Student: Our target is a lipid/polyisoprenoid-binding YceI-like domain-containing protein from unclassified Acidobacteriota, and the sequence may be one domain of it. The starting binder is a 75-residue minibinder, a small helical protein.
Target sequence: MSARAMRRTAIAVAMLAAVLYLRDPPWAGRMTSGLRSWEEDPPGTRFRWTFGRATFFIPADATAMTLPLRSVFPGPDGAAVAVDVRVDDRWLATIQLTEPDAWVRPLLPIGRRPTNRRYRRVDLRISRVVPPFMLGVMTGDVLLEGSTVRSLARSE
Starting binder sequence: SEEAYRERGERWIRELRAASGPARERVLRQIYYVFRPKERREGFPPELKREIAALIRDDEAKSPFVRRLREILRE

This is the structural model for those sequences.
């Protein structure tokens, strides 16, 4: 085996390893999109605002999640604010936020799917956002069931 | 945009002038939660912040929450 051939093989293996790592990164559980910074009010209670869409990740072995949601801006004619919840692009639930300024905490069972990935993607679509801030709804800490990493997610 | 911020502030002012009781508290909570972080206050017309603060002066006596909101609006 020539030194050049050994270098080419090592580079190819490193590139394959990098591709495999990036397809299921261990830090993906901390990734979010469409969520503003954490806020705390009152002390000890934290939440994040969504935009019109939001994405976060949950452990793949979670069998249910409690998704705290609150809307402070009712619809133009008093209509409820709807939150469409999807997991790995499959519809899970649509939550109607009918009572302004009230937290709801639906428990959403998550169907099992065979996967070799660490995380499943949760997407929220909010029926209404408020200009100019483009704020959708408030989300609290997601509580998970069935996951061995449940307590670590809550400590974040 | 500055126009969108002005439109939002003017809408809040109209809502406050028209609302009492629970409806008014809902508007006050909207304003509070939007402006809690200082960066969301940036770019908002200062004269509209002052007008909102004046409109809610009497509400302050009824709720410590409104006092906090008035402090936020003066910052």
């Amino acid at each position: 085996m020539s030194a050049r051939a050994m270098r080419r093989t090592a580079i190819a293996v490193a590139m394959l390893a990098a591709v495999l790592y990036l397809r299921d990164p261990p830090w993906a559980g901390r990734m979010t999109s469409g969520l503003r910074s954490w806020e705390e009010d009152p002390p000890g209670t934290r939440f994040r605002w969504t935009f019109g869409r939001a994405t976060f990740f949950i452990p793949a072995d979670a069998t249910a999640m409690t998704l705290p949601l609150r809307s402070v801006f009712p619809g133009p004619d008093g209509a409820a604010v709807a939150v469409d919840v999807r997991v790995d692009d499959r519809w899970l639930a649509t939550i109607q936020l009918t009572e302004p300024d009230a937290w709801v905490r639906p428990l959403l069972p998550i169907g099992r799917r065979p996967t070799n990935r660490r995380y499943r993607r949760v997407d929220l679509r909010i029926s209404r956002v408020v200009p100019p801030f483009m704020l959708g709804v408030m989300t609290g800490d997601v509580l998970l069931e069935g996951s061995t990493v449940r307590s670590l997610a809550r400590s974040e | 945009s500055e126009e969108a911020y002005r439109e939002r502030g003017e809408r809040w002012i109209r809502e406050l002038r028209a609302a009492s009781g629970p409806a008014r508290e809902r508007v006050l909570r909207q304003i509070y939660y939007v402006f809690r972080p200082k960066e969301r206050r940036e770019g908002f017309p200062p004269e509209l912040k002052r007008e909102i603060a004046a409109l809610i002066r009497d509400d302050e006596a009824k709720s410590p929450f409104v006092r906090r909101l008035r402090e936020i609006l003066r910052e």
How does this binder sit on the target?

Tutor: Everything here, poses and effects alike, is computed from predicted structures at the interface; nothing has been measured. In the model, the binder lays helices 1 and 2 and the start of helix 3 across the target. Binder Trp12, Val34 and Phe35 meet target Phe133, and Trp12 and Val34 also reach target Phe73. Tyr5 covers target Pro132 and Phe133. Further along helix 2, Arg36 forms salt bridges with target Glu39 and Asp41, while Tyr33 lies against target Phe47, Arg70 and Met138. So there is a greasy, aromatic patch beside an acidic one.

Student: The first mutation is arginine 29 to asparagine. Arg29, on helix 2, forms a salt bridge with target Asp101 but also sits close to target Arg70, a like charge. What does the mutation do to the binder's predicted affinity?

Tutor: Raises it, according to the prediction, so this mutant becomes the parent sequence. Asn29 still touches Asp101, now through a hydrogen bond. A possible reason is that losing a positive charge near Arg70 makes up for losing the salt bridge.

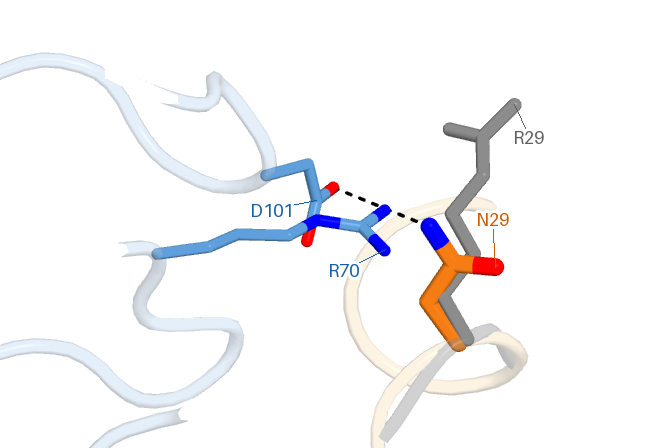
Arginine 29 to asparagine, with the old side chain gray, the new one orange, and target Arg70 and Asp101 blue. These views use one predicted model apiece and draw its polar contacts as dashes; the text counts only contacts that most of the models share.

Student: Next, three mutations together: glutamate 25 to leucine, proline 37 to asparagine, and arginine 57 to glutamate. Only Pro37, in the loop after helix 2, touches the target, at Glu39. Does the binder bind better with them?

Tutor: No, far worse by prediction, and the parent sequence stays. The model no longer finds a placement it trusts, so there are no new contacts to read. With two of the three residues away from the target, the contacts don't explain so large a drop.

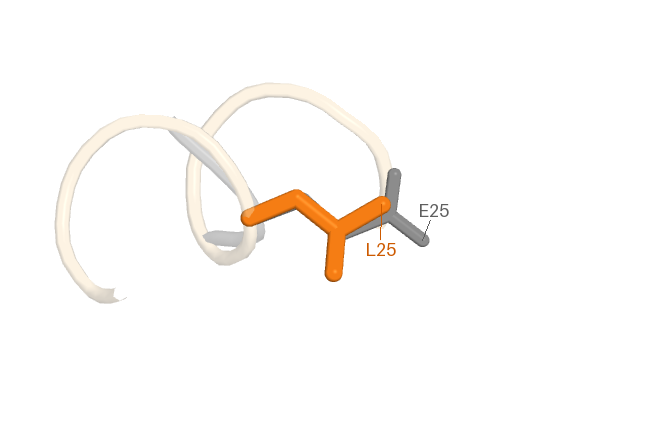
Glutamate 25 to leucine, laid onto the parent's pose, with no target residue close enough to be drawn.

Student: Now glutamate 15 to glutamine, asparagine 29 back to arginine, and proline 37 to asparagine. Glu15 has no steady target contact, Asn29 hydrogen-bonds target Asp101, and Pro37 touches target Glu39. Is this mutant predicted to strengthen or weaken binding?

Tutor: Predicted to weaken it, though the pose holds. Arg29 regains its salt bridge with Asp101 and its awkward closeness to Arg70. Asn37 makes no steady contact, so the touch on Glu39 is gone, which may contribute. Arg8 and Trp12 gain contact with target Phe133, and Tyr33 with Val72, yet that isn't enough. The three mutations can't be separated, and the parent sequence is unchanged.

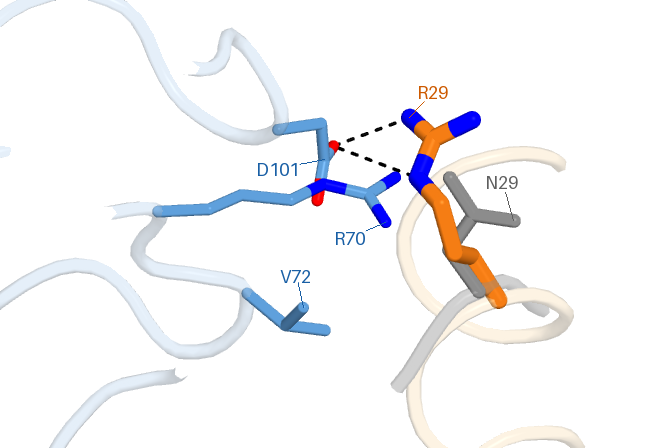
Asparagine 29 to arginine, shown with target Arg70, Val72 and Asp101.

Student: Phenylalanine 44 to tyrosine is a single mutation. Phe44 sits in the loop after helix 3, against target Phe133. What happens to predicted affinity?

Tutor: It drops a long way in the prediction, and the confident pose is lost. The only chemical difference is an added hydroxyl, so a likely reason is that this polar group suits the greasy surroundings of Phe133 poorly. We keep the parent sequence.

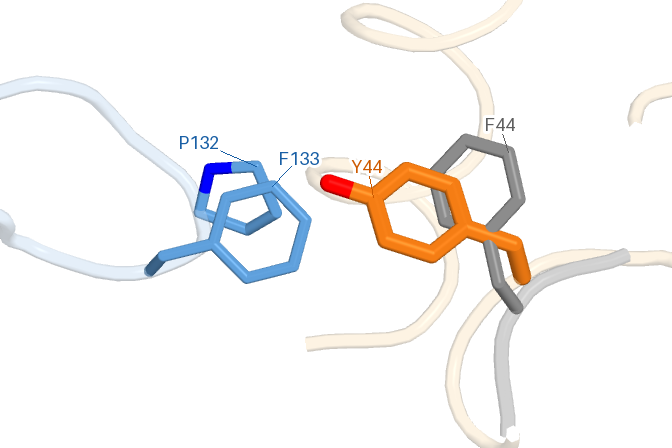
Phenylalanine 44 to tyrosine, laid onto the parent's pose, with target Pro132 and Phe133.

Student: Arginine 40 to valine comes next. Arg40, on helix 3, forms a salt bridge with target Glu39 and lies against target Phe133 and Leu135, but it is also near target Arg36, another positive charge. Does the binder bind better with valine?

Tutor: No, much worse, as modelled. Val40 touches only Phe133. Valine is small and uncharged, so it probably gives up both the salt bridge and the reach to Leu135. New contacts elsewhere, including a salt bridge from binder Arg36 to target Asp41, don't rescue the score. The parent sequence stands.

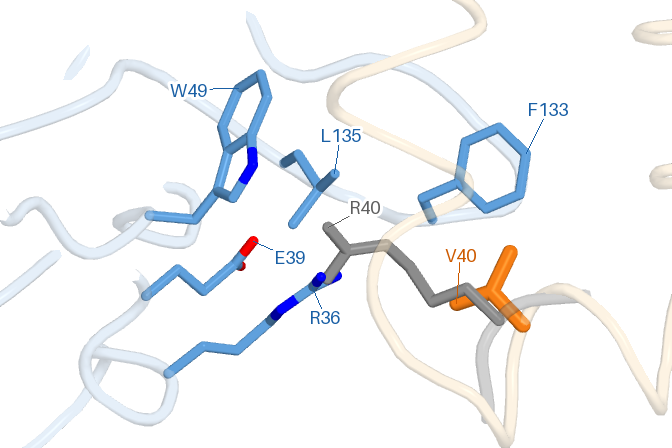
Arginine 40 to valine, with target Arg36, Glu39, Trp49, Phe133 and Leu135.

Student: Then arginine 36 to threonine. In the parent sequence, binder Arg36 has a salt bridge with target Glu39, a hydrogen bond to the backbone of Glu40, and contact with Asp41. Is the mutant predicted to strengthen or weaken binding?

Tutor: To weaken it, severely. No reliable pose remains. Threonine is short and neutral, so it can't answer the negative charges of Glu39 and Asp41, which is the likely reason. The parent sequence keeps its arginine.

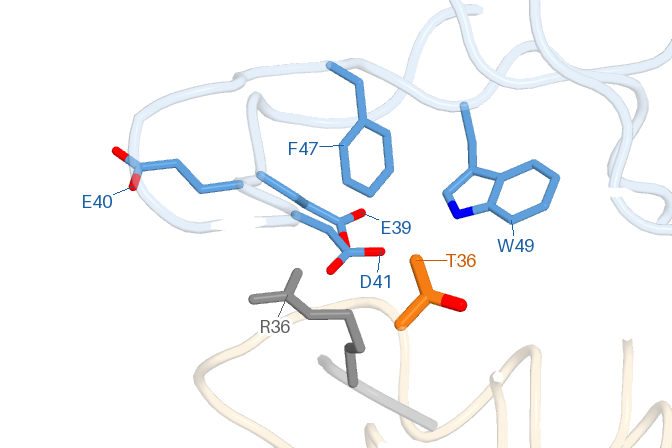
Arginine 36 to threonine, with target Glu39, Glu40, Asp41, Phe47 and Trp49.

Student: Another triple: alanine 4 to tyrosine, tyrosine 32 to arginine, and tyrosine 33 to glutamate. Ala4 touches target Pro132. Tyr32 hydrogen-bonds target Asp41. Tyr33 hydrogen-bonds Asp41 and Arg70 and lies against Phe47 and Met138. What do they do to predicted affinity?

Tutor: They lower it drastically in the model, which can't place this mutant with confidence. Glu33 would bring a negative charge toward Asp41, which is already negative, and that may be part of the trouble. Still, no single mutation can be blamed, and the parent sequence carries on.

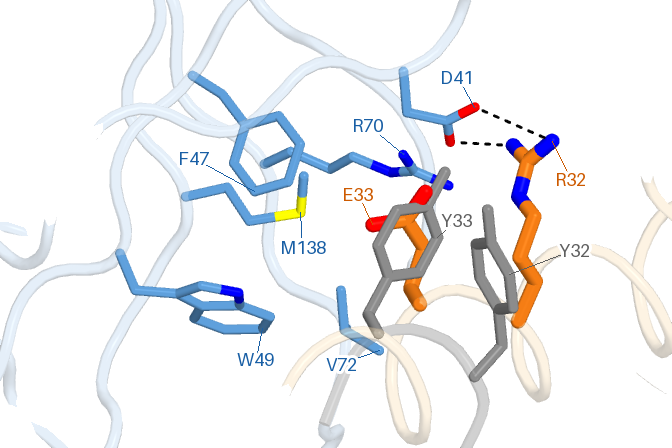
Tyrosine 33 to glutamate and tyrosine 32 to arginine, with target Asp41, Phe47, Trp49, Arg70, Val72 and Met138.

Student: Now arginine 8 to tyrosine, tryptophan 12 to phenylalanine, and asparagine 29 to arginine. Arg8 hydrogen-bonds the backbone of target Pro131 and touches Pro132, Trp12 covers Phe73, and Asn29 holds Asp101. Does this mutant bind better?

Tutor: No, far worse by prediction, although there is a pose to inspect. Tyr8 moves to target Val130 and Phe133, Phe12 makes no steady contact, and Arg29 regains the salt bridge with Asp101. Away from the mutations, Arg40 loses its salt bridge with target Glu39. The smaller ring at position 12 may simply fall short of Phe73, but the three changes are tangled together. The parent sequence stays.

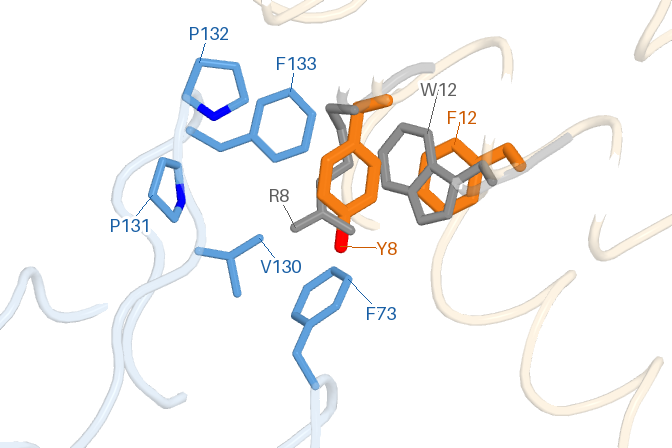
Arginine 8 to tyrosine and tryptophan 12 to phenylalanine, with target Phe73, Val130, Pro131, Pro132 and Phe133.

Student: Next are tyrosine 5 to glutamine, arginine 26 to leucine, and tyrosine 32 to phenylalanine. Tyr5 lies on target Pro132 and Phe133, Arg26 touches Pro100, and Tyr32 hydrogen-bonds Asp41. Is binding predicted to strengthen or weaken?

Tutor: To weaken, by a wide margin, again with no dependable pose. Phe32 lacks the hydroxyl needed for the hydrogen bond to Asp41, which could matter, but the mutant can't tell us how the blame divides. The parent sequence is kept.

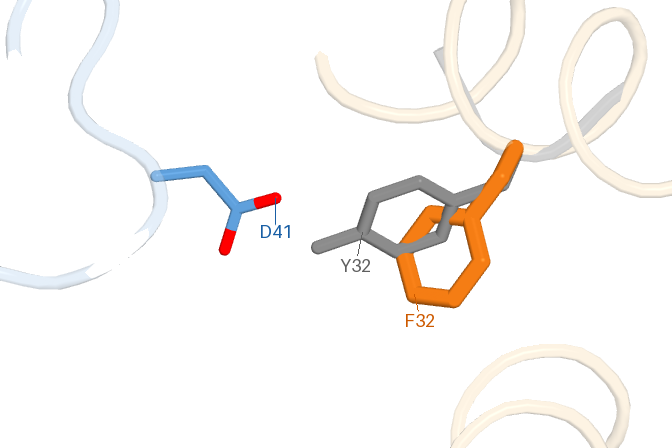
Tyrosine 32 to phenylalanine, laid onto the parent's pose, with target Asp41.

Student: Arginine 26 to methionine tests that position alone. Arg26, on helix 2, touches target Pro100. What does methionine do to predicted affinity?

Tutor: Lowers it greatly, and the modelled pose falls apart. Methionine is long but uncharged, so the positive charge may matter here. One contact with a proline, though, doesn't account for so large a loss. Arg26 remains in the parent sequence.

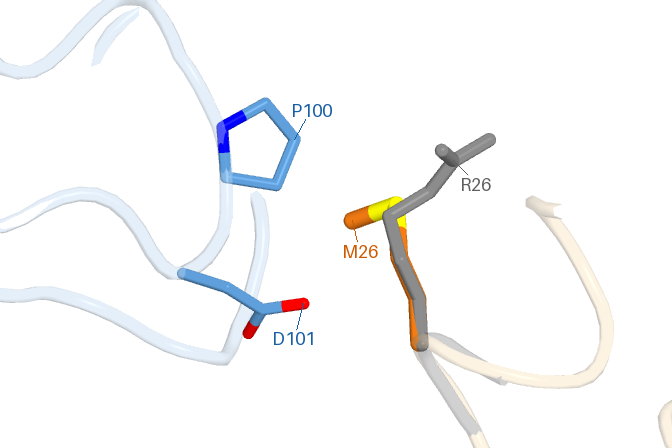
Arginine 26 to methionine, laid onto the parent's pose, with target Pro100 and Asp101.

Student: Then arginine 26 to glutamine, glutamine 30 to asparagine, and phenylalanine 35 to tyrosine. Arg26 touches target Pro100, Gln30 hydrogen-bonds the backbone of Val72 and lies against Val72 and Phe73, and Phe35 meets Phe133. Does the binder bind better?

Tutor: No, the prediction is far worse, with no trustworthy placement. Asparagine is shorter than glutamine, so it may not reach the Val72 backbone, but the loss belongs to the set. The parent sequence is unchanged.

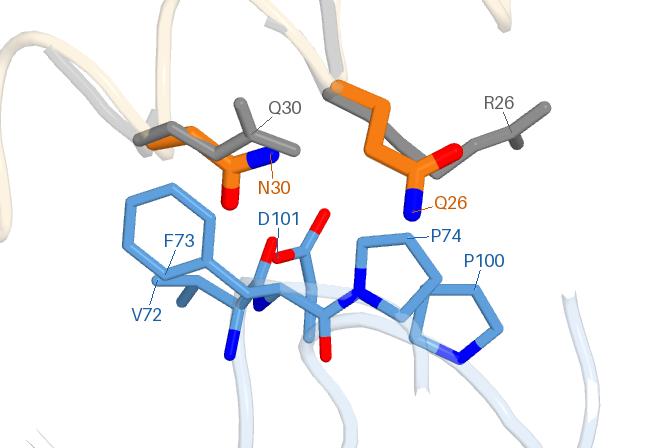
Glutamine 30 to asparagine and arginine 26 to glutamine, laid onto the parent's pose, with target Val72, Phe73, Pro74, Pro100 and Asp101.

Student: Another set: tyrosine 5 to leucine, arginine 26 to glutamate, and valine 34 to threonine. Tyr5 covers target Pro132 and Phe133, Arg26 touches Pro100, and Val34 sits against Phe73 and Phe133. Is this mutant predicted to strengthen or weaken binding?

Tutor: To weaken it heavily, and the pose is lost. Threonine is about valine's size but more polar, a plausible handicap between two phenylalanines. Glu26 also reverses a charge, so the cause stays open. We return to the parent sequence.

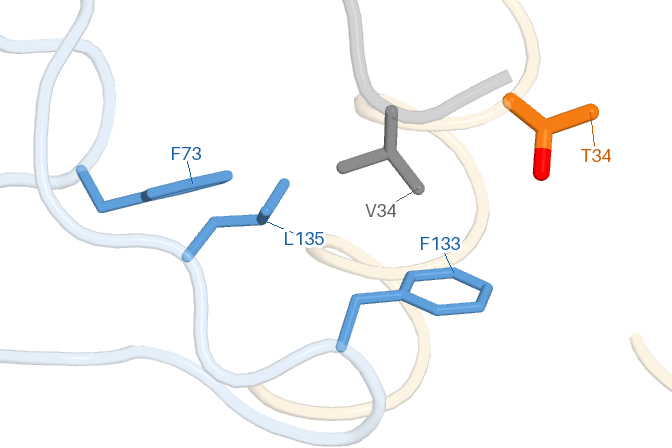
Valine 34 to threonine, with target Phe73, Phe133 and Leu135.

Student: Arginine 36 to lysine keeps the positive charge. Binder Arg36 bridges target Glu39, hydrogen-bonds the Glu40 backbone and touches Asp41. What happens to predicted affinity?

Tutor: It goes down, plainly but not catastrophically. Lys36 keeps the hydrogen bond to the Glu40 backbone, but its salt bridge is now with Asp41 instead of Glu39, and Tyr33 loses its hydrogen bond to Asp41. Lysine has fewer hydrogen-bonding groups than arginine, so it probably serves this acidic patch less fully. Arginine stays in the parent sequence.

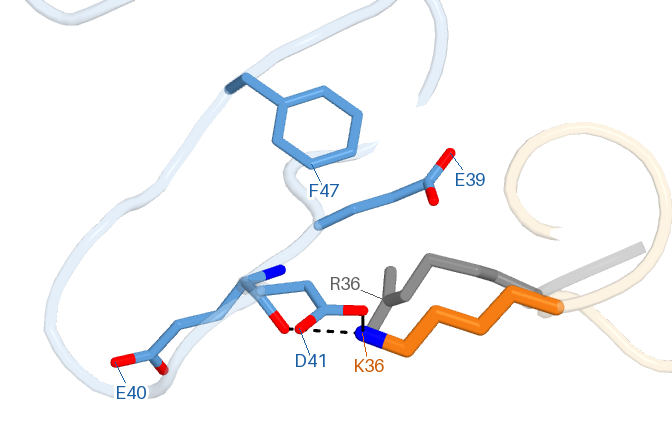
Arginine 36 to lysine, with target Glu39, Glu40, Asp41 and Phe47.

Student: Tyrosine 33 to phenylalanine removes one hydroxyl. Tyr33 hydrogen-bonds target Asp41 and Arg70 and lies against Phe47 and Met138. Does the binder bind better without it?

Tutor: No, much worse in the prediction, with no confident pose left. Phenylalanine keeps the ring but can't make those side-chain hydrogen bonds, which is the likely reason. The parent sequence keeps Tyr33.

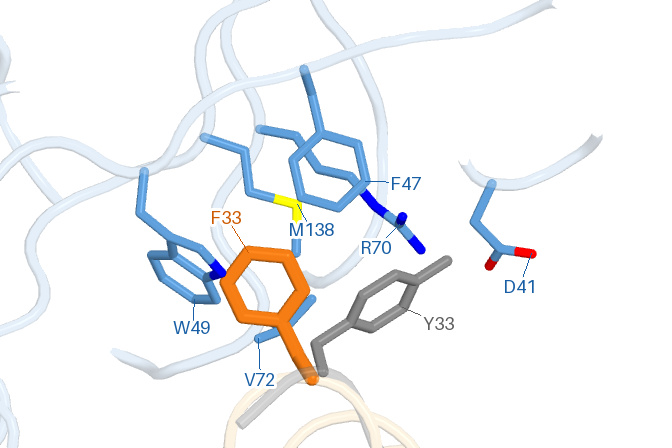
Tyrosine 33 to phenylalanine, laid onto the parent's pose, with target Asp41, Phe47, Trp49, Arg70, Val72 and Met138.

Student: Now asparagine 29 to arginine, proline 37 to asparagine, and arginine 40 to phenylalanine. Asn29 hydrogen-bonds target Asp101, Pro37 touches Glu39, and Arg40 bridges Glu39, lies on Phe133 and Leu135, and crowds target Arg36. Is binding predicted to strengthen or weaken?

Tutor: Predicted to strengthen, so this mutant becomes the new parent sequence. Phe40 lies against target Arg36, Phe133 and Leu135. Asn37 hydrogen-bonds target Arg36 and Glu39, and Arg29 again bridges Asp101. The first two mutations also appeared in a weaker mutant, alongside glutamate 15 to glutamine, so Phe40 is a reasonable suspect: a large aromatic ring suits Phe133 and Leu135. That remains an inference, since phenylalanine 40 wasn't tried alone.

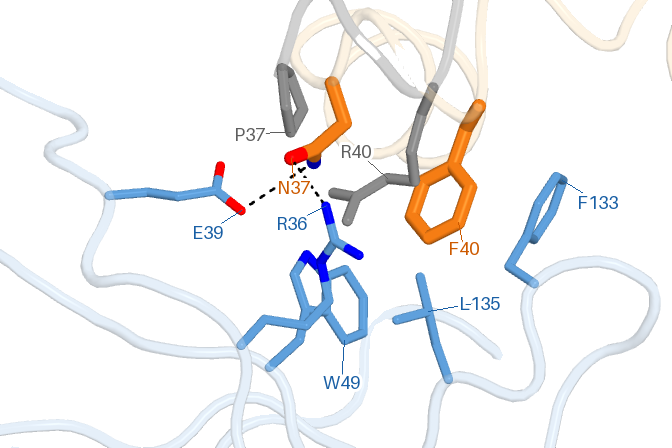
Arginine 40 to phenylalanine and proline 37 to asparagine, with target Arg36, Glu39, Trp49, Phe133 and Leu135.

Student: On this new parent sequence, glycine 43 to glutamine. Gly43, on helix 3, has no steady target contact. What does the mutation do to predicted affinity?

Tutor: Nothing meaningful; the computed affinity holds steady. Gln43 makes no steady contact either, which fits. The parent sequence keeps glycine.

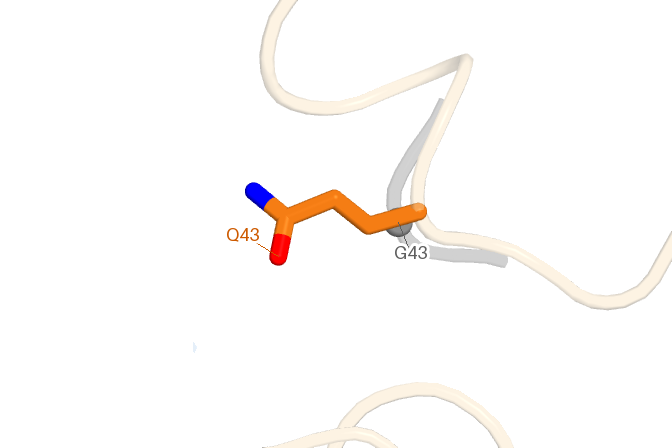
Glycine 43 to glutamine, with no target residue close enough to be drawn.

Student: Alanine 4 to leucine, then. Ala4, on helix 1, touches target Pro132. Does the larger side chain help?

Tutor: No, predicted binding is about the same. Leu4 touches the same proline and nothing more, so the extra bulk apparently finds no new partner. Alanine stays in the parent sequence.

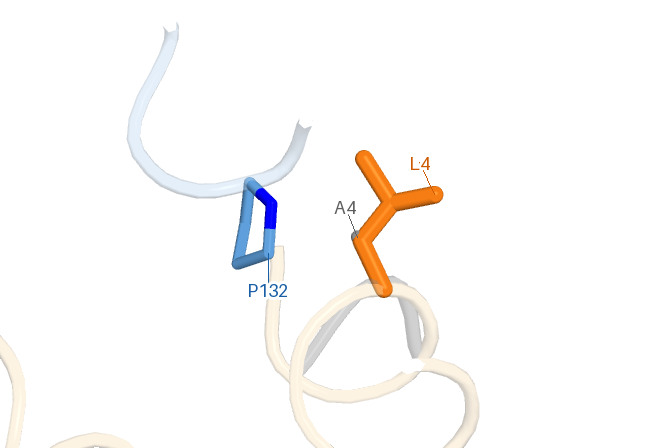
Alanine 4 to leucine, with target Pro132.

Student: Arginine 8 to alanine, tryptophan 12 to phenylalanine, and isoleucine 31 to valine. Arg8 lies on target Pro132 and Phe133, Trp12 on Phe73 and Phe133, and Ile31 has no steady contact. Is binding predicted to strengthen or weaken?

Tutor: Neither; it is predicted to stay about the same. Ala8 still touches Phe133, Phe12 only grazes it, and Val31 touches nothing steadily. Tyr33 gains contact with target Trp49, which may offset the losses. The parent sequence is again retained.

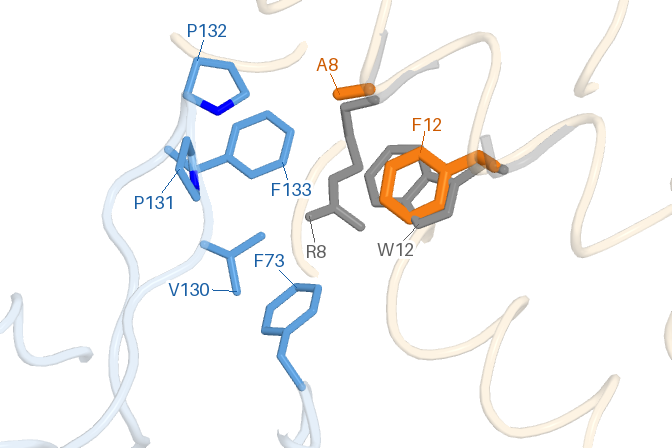
Arginine 8 to alanine and tryptophan 12 to phenylalanine, with target Phe73, Val130, Pro131, Pro132 and Phe133.

Student: Which sequence is best overall, then?

Tutor: The mutant with Arg29, Asn37 and Phe40, predicted to bind far better than the starting design. Because Arg29 was there at the start, the net changes are just proline 37 to asparagine and arginine 40 to phenylalanine.
Best predicted sequence: SEEAYRERGERWIRELRAASGPARERVLRQIYYVFRNKEFREGFPPELKREIAALIRDDEAKSPFVRRLREILRE

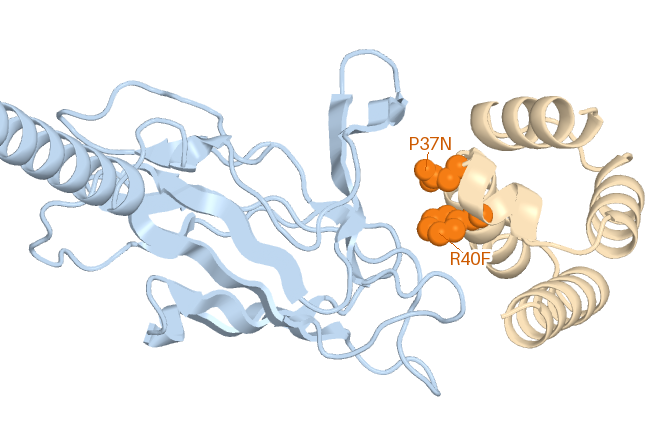
The whole final complex, with the target pale blue, the binder pale orange, and the side chains that differ from the start as orange spheres.

Student: What does this target want from a binder?

Tutor: The predictions favor matching its two patches. Facing target Glu39, Glu40 and Asp41, position 36 wants arginine: lysine is weaker, and threonine loses the pose. Position 33 wants tyrosine, both ring and hydroxyl. Around target Phe133, position 44 wants phenylalanine without a hydroxyl, and position 40 seems to favor a broad aromatic ring, while valine does badly.

Student: And the less certain positions?

Tutor: Keep Arg26: methionine alone is predicted to be very damaging, and every set that replaces Arg26 fails too, though the contacts don't say why. Tyr5, Gln30, Tyr32, Val34 and Phe35 all have sensible contacts, but they changed only in groups, so keeping them is caution rather than proof. Position 29 works as asparagine or arginine, depending on its companions. Asn37 appears in both strong and weak mutants, so its own value is unclear.

Student: Where is there freedom?

Tutor: Position 43 tolerates glutamine, and position 4 tolerates leucine. Alanine 8, phenylalanine 12 and valine 31 are tolerated together in the best background, although tyrosine 8 appears in a failed set. What the predictions advise against is removing the charge at 36 or 26, stripping the hydroxyl from Tyr33, or adding one to Phe44.